Designing a nanobody against a Methanospirillum DUF86 protein

A lone phenylalanine, among acidic and aliphatic side chains, marked this largely helical site on a DUF86 domain-containing protein from Methanospirillum. All structures and binding effects here were computed, not measured.

Target: MRDWILFVEDIFHACGDIESYVKDLTYESFLDDKRTRDATVHNLLIIGESVKHIPSDILDSYPDIEWRKIAGLRDIIAHSYFNIKPSILWNIIVSKIHPLKNVAESILSEQAEEA

Starting nanobody: QVQLVESGGGLVQAGGSLRLSCAVSGRTFEVKHVGWFRQAPGKEREFVAGISLRFGLTYVADSAKGRFTISRDNAKNSVYLQMDSLKPEDTALYYCAALEREIRVRDLREEVMDYWGQGTQVTVSS

The predicted pose of the binder on its target:
Amino acid sequence: MRDWILFVEDIFHACGDIESYVKDLTYESFLDDKRTRDATVHNLLIIGESVKHIPSDILDSYPDIEWRKIAGLRDIIAHSYFNIKPSILWNIIVSKIHPLKNVAESILSEQAEEA
Amino acid sequence: QVQLVESGGGLVQAGGSLRLSCAVSGRTFEVKHVGWFRQAPGKEREFVAGISLRFGLTYVADSAKGRFTISRDNAKNSVYLQMDSLKPEDTALYYCAALEREIRVRDLREEVMDYWGQGTQVTVSS
Repeated sequence: MRDWILFVEDIFHACGDIESYVKDLTYESFLDDKRTRDATVHNLLIIGESVKHIPSDILDSYPDIEWRKIAGLRDIIAHSYFNIKPSILWNIIVSKIHPLKNVAESILSEQAEEA
Repeated sequence: QVQLVESGGGLVQAGGSLRLSCAVSGRTFEVKHVGWFRQAPGKEREFVAGISLRFGLTYVADSAKGRFTISRDNAKNSVYLQMDSLKPEDTALYYCAALEREIRVRDLREEVMDYWGQGTQVTVSS
């Protein structure tokens, strides 16, 4: 069994959760919604930790994703004492989450066919 | 709206093998996961193995890892549990269960399952 594939499943679902949480929000309403911001931070931590478990040859197949920056999300969040600027969170959400979710889905679909 | 029927149980000697089948009928396109659970006499029902029907990802409980394999045949709307190297401790009533919601396969647990079969008995003699 390739245990690392379960971490890709974690990334897929964490991305989906973030998308669900912000689905109908604007940046203004996101600023006023601490619960959603805290939930986003939680899922970004999951994503950042999970990426560290994926083999580098798999990651190299998807060079458009900035895997090193994703793996560093935990440190970035911790250095802000979990009070990361909402503008930084919002930019990650609107520009990075959907592409990452698509890549995670592709990895899951390709590896399931090989198993 | 979804019905599950288990088969393939029986009596087997320790070290032997059995293959359980779970036939899924009804609104099968709604089913996202199938899991196998078992209940030994006097014990709580416990997770054995699960499968994501969309991705084919599987997860097997530690007690069965390396010995049990879960698989699917989507054309036949069936899920199988191949049980090898059976031990007396594996003696239980085995249930398949279905879930309509897409979650992580390792989060499958009794409390989230939507539909249950009636179970098939597996008895492993020493």

Numbering is sequential along each chain, and all mutations are the nanobody's. At the start, its CDR2 covered target F12 and nearby hydrophobic residues and paired with target E105, while CDR3 met target E9, D10 and H13. Each round modified, and was compared with, the incumbent, the best design so far.

1. F55L/T58A changed CDR2, where F55 lay against target F12, E105 and L108, and T58 grazed target M1. The variant was predicted to bind more weakly and was dropped. It could not be placed reliably; leucine may have covered the hydrophobic patch less fully.

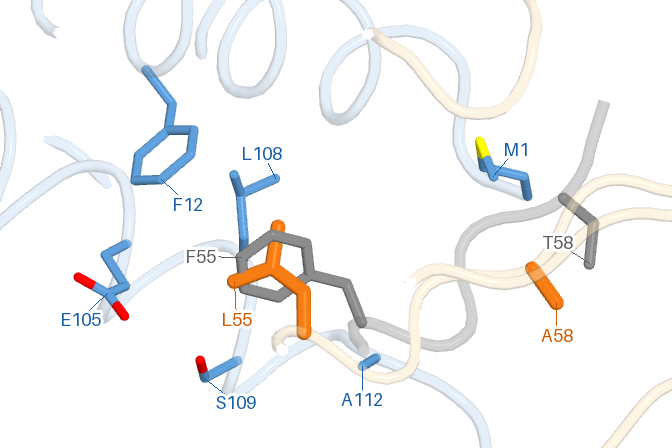
F55L/T58A near target M1, F12, E105 and L108, with old side chains gray, new ones orange and target residues blue. In every panel, a dashed line is a polar contact in that particular model; the text follows the consensus of the predictions, so the two can differ.

2. F55L/G56D/V105N altered F55 again, along with G56, which brushed target A112, and CDR3's V105, whose backbone hydrogen-bonded to target E9. Predicted affinity was far lower. No dependable binding geometry emerged, though losing the ring and adding negative charge near an acidic surface were both plausible costs.

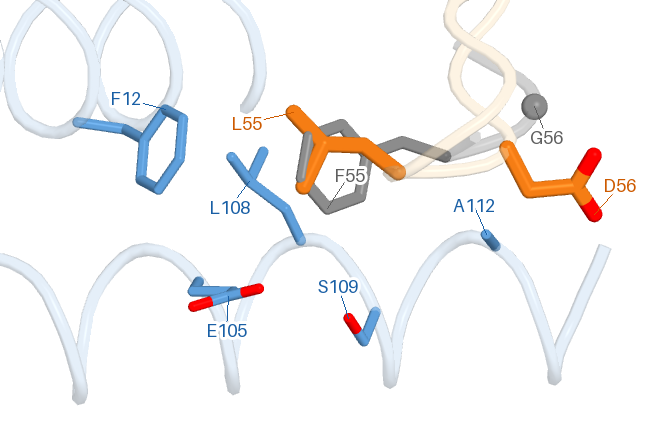
F55L/G56D near target F12, L108 and A112.

3. E102P/R106S replaced two CDR3 residues: E102, only just reaching target H13, and R106, salt-bridged to target D10. The pair was predicted to bind much more weakly. Its position was uncertain; serine could not keep the ion pair, and proline may have distorted the loop.

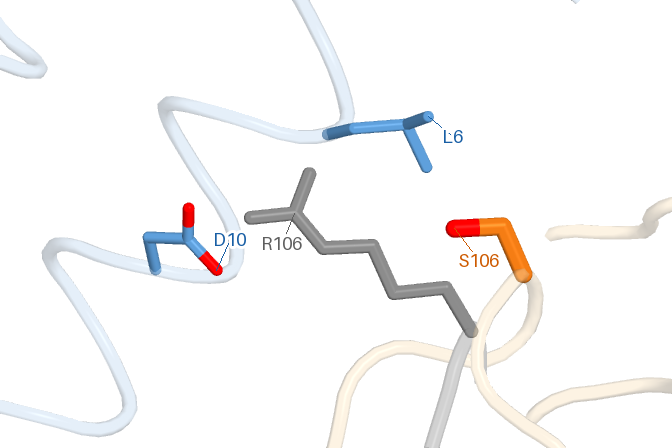
R106S near target L6 and D10.

4. T58S/V105I/R106N revisited the residues contacting target M1, E9 and D10, respectively. Predicted affinity was about the same, so the incumbent stayed. The nanobody shifted: S58 made backbone hydrogen bonds with target E113 and A115, I105 kept the bond to target E9, and N106 met target L6, while R104 stopped packing against target E9 and H13. The new contacts may have offset the losses, including R106's salt bridge.

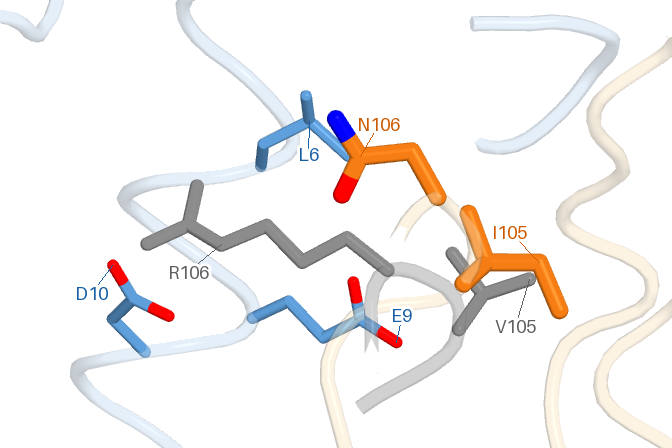
V105I/R106N near target L6, E9 and D10.

5. K32Y/E110P changed a CDR1 and a CDR3 residue, neither in steady contact with the target. This design was predicted to bind more tightly and became the incumbent. Neither new residue made a lasting contact, although the nanobody's L57 now reached target L6. The benefit was perhaps indirect, through loop shape, and could not be assigned to either mutation.

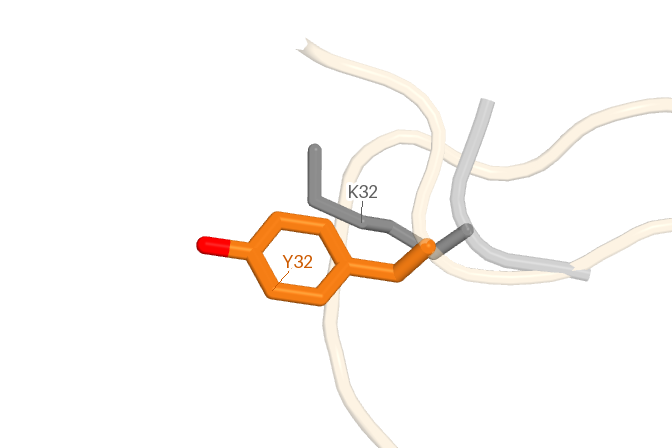
K32Y, with no target residue close enough to draw.

6. F55W/E102I enlarged the ring on target F12, E105 and L108 and replaced E102, which now rested on target F12. Predicted affinity was lower. W55 retained target F12 and L108 but lost E105, and I102 only skimmed target H13. Together with the leucine variants, this suggested that phenylalanine fitted best, though position 55 was never changed alone.

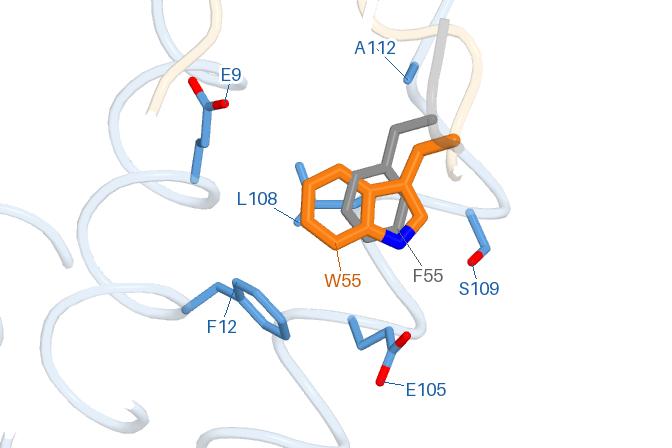
F55W near target F12, E105 and L108.

7. G56S/L57I modified the CDR2 glycine beside target A112 and the leucine covering target I5, L6 and E9. The variant was predicted to bind about as tightly and was not kept. S56 settled against target A112, while I57 exchanged target I5 and L6 for L108, apparently an even trade.

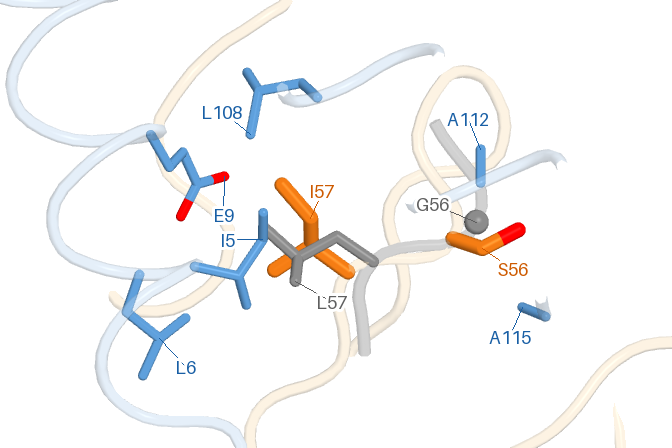
G56S/L57I near target I5, L6, E9, L108 and A112.

8. Y59F/R106W removed the hydroxyl from CDR2's Y59, which leaned on target L6, and replaced the arginine paired with target D10. Predicted affinity was much lower. No trustworthy complex was obtained, but a bulky, uncharged ring seemed a poor partner for aspartate.

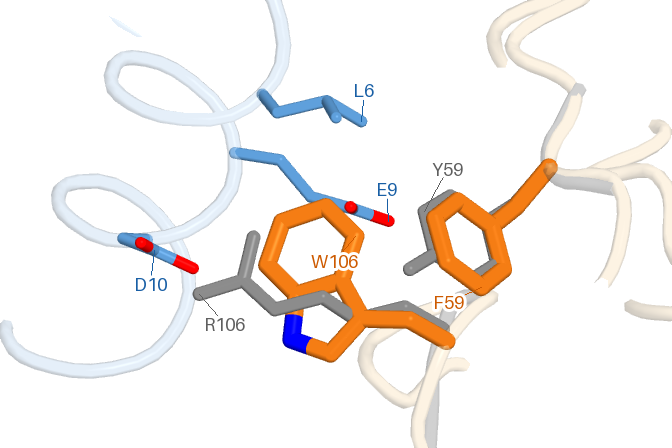
Y59F/R106W, overlaid on the incumbent's pose, near target L6, E9 and D10.

9. G56I/R104Y replaced the glycine near target A112 and CDR3's R104, which lay along target E9 and H13 and formed a salt bridge with D10. The result was predicted to bind far more weakly. Its placement was unresolved; tyrosine lacked the charge, and isoleucine may have crowded the CDR2 turn.

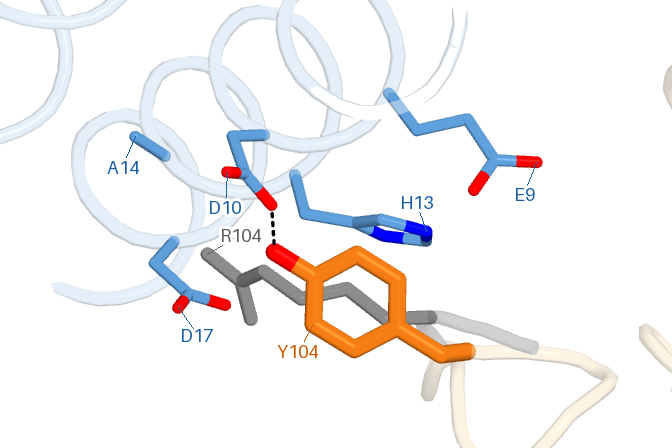
R104Y near target E9, D10 and H13.

10. L57M/R104H changed the leucine on target I5, L6 and E9, and the same arginine at target D10. Predicted affinity was again far lower. No convincing arrangement was found. Histidine, shorter and mostly neutral, probably could not stand in for arginine, while methionine's share was unknown.

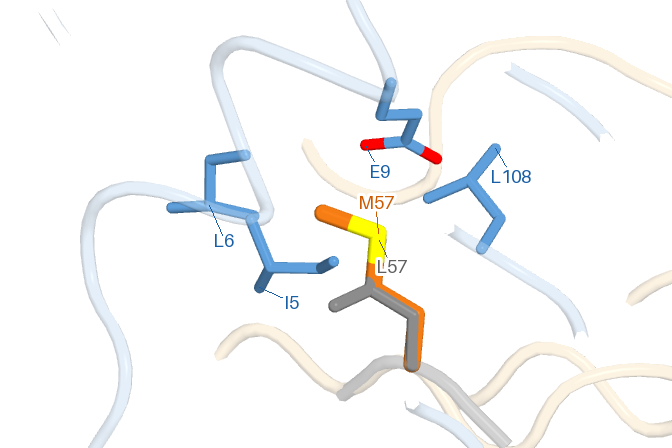
L57M, overlaid on the incumbent's pose, near target I5, L6, E9 and L108.

11. R54Y/Y59V/R106I replaced CDR2's R54, paired with target E105, plus the residues contacting target L6 and D10. This combination was predicted to bind much more weakly. It had no reliable pose, perhaps because it gave up two salt bridges at once.

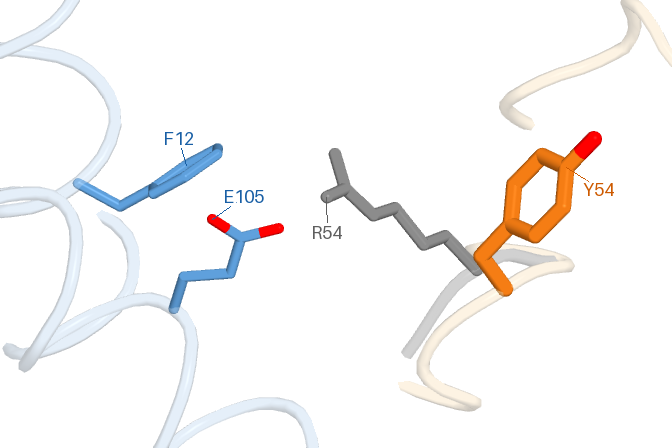
R54Y, overlaid on the incumbent's pose, near target F12 and E105.

12. R54F/L57M/R106Y put aromatic rings in place of the arginines at target E105 and D10, and methionine in place of the leucine over target I5, L6 and E9. Predicted affinity was far lower. With the geometry uncertain, lost charge pairing was again a reasonable guess.

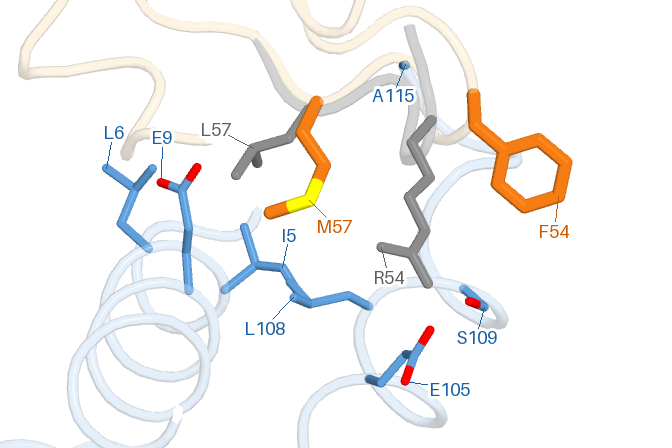
R54F/L57M, overlaid on the incumbent's pose, near target I5, L6, E9 and E105.

13. E102W/V105D/R106L changed the CDR3 residues touching target F12, E9 and D10, respectively. The variant was predicted to bind far more weakly. It could not be positioned with confidence; an aspartate near target E9, with the neighboring arginine gone, may have been repelled.

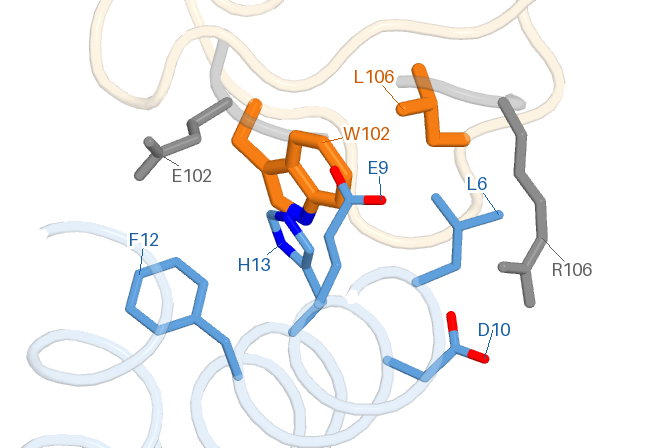
E102W/R106L, overlaid on the incumbent's pose, near target D10, F12 and H13.

14. E102T/R104Q shortened the side chain on target F12 and neutralized the one spanning target E9, D10 and H13. Predicted affinity was much lower. The binding mode was unclear, but glutamine's failure to compensate suggested that polarity alone did not suffice at position 104.

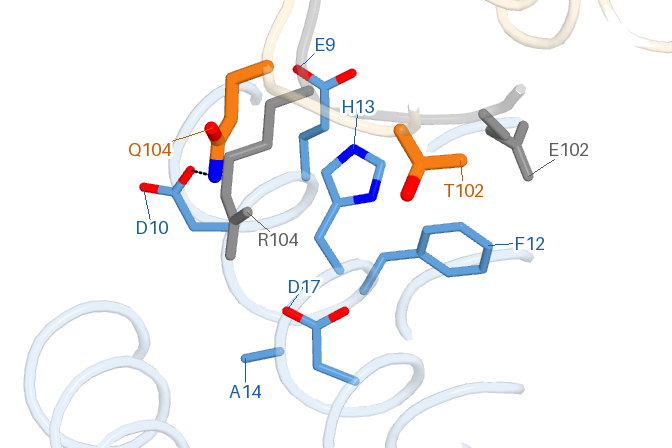
E102T/R104Q near target E9, D10, F12 and H13.

15. S52Y/E111G/V112I changed one CDR2 and two CDR3 residues, all without steady target contacts. The design was predicted to bind far more tightly and became the incumbent. Y52 stacked against target E9 and H13 and hydrogen-bonded to H13, while G111 and I112 made no lasting contact. Tyrosine's reach offered the simplest explanation, although removing a negative charge may also have helped.

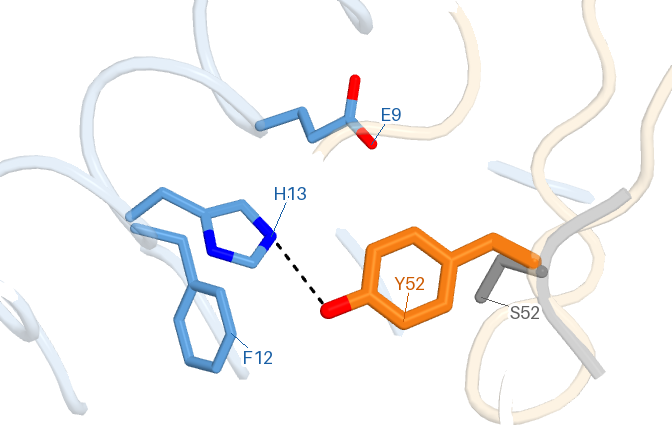
S52Y near target E9, F12 and H13.

16. Y59F/R104A trimmed the tyrosine on target L6 and the arginine across target E9, D10 and H13. Predicted affinity was far lower. F59 still touched target L6, as R106 now did, but A104 retained only target E9. Also lost were L57's contact with target A112 and the salt bridges from R106 to target E9 and framework R72 to target E113. Removing R104 probably loosened the wider interface.

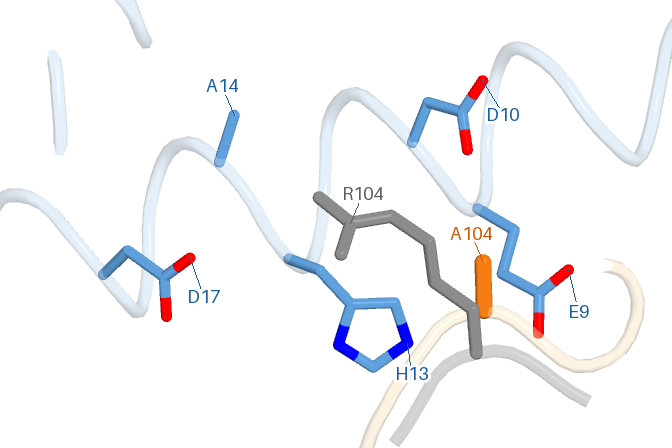
R104A near target E9, D10 and H13.

The best design came from round 15 and carried K32Y/S52Y/E110P/E111G/V112I. It was predicted to bind far more tightly than the start, with moderate confidence in its interface.

Final nanobody: QVQLVESGGGLVQAGGSLRLSCAVSGRTFEVYHVGWFRQAPGKEREFVAGIYLRFGLTYVADSAKGRFTISRDNAKNSVYLQMDSLKPEDTALYYCAALEREIRVRDLRPGIMDYWGQGTQVTVSS

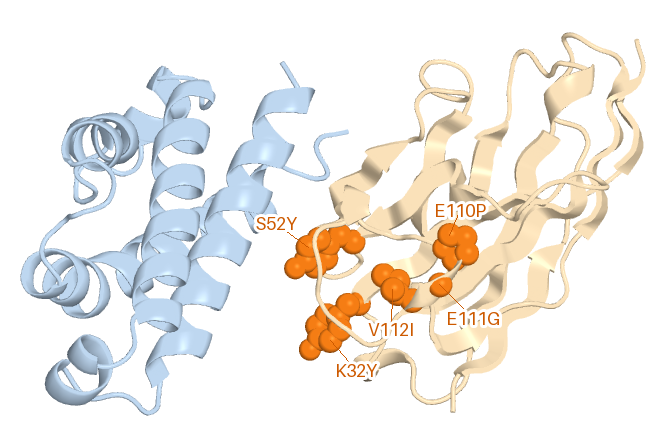
The final complex, with the target pale blue, the nanobody pale orange and side chains differing from the start as orange spheres.

The predictions favored positive charge facing the target's acids: R104 at target D10, R106 at target E9 and D10, R54 at target E105, and R72 at target E113. Every variant lacking R104 or R54 had much lower predicted affinity, though each carried other mutations. R106 was replaced without net loss only by asparagine, in a shifted complex.

They also favored phenylalanine at 55 over target F12 and L108, leucine or isoleucine at 57, Y59 against target L6, a backbone hydrogen bond from 105 to target E9, and tyrosine at 52 reaching target H13. They argued against trading the arginines for hydrophobic residues, resizing F55, or placing bulk at 56 or aspartate at 56 or 105. Both predicted gains came from keeping the contacting residues and changing positions that had not yet engaged the target.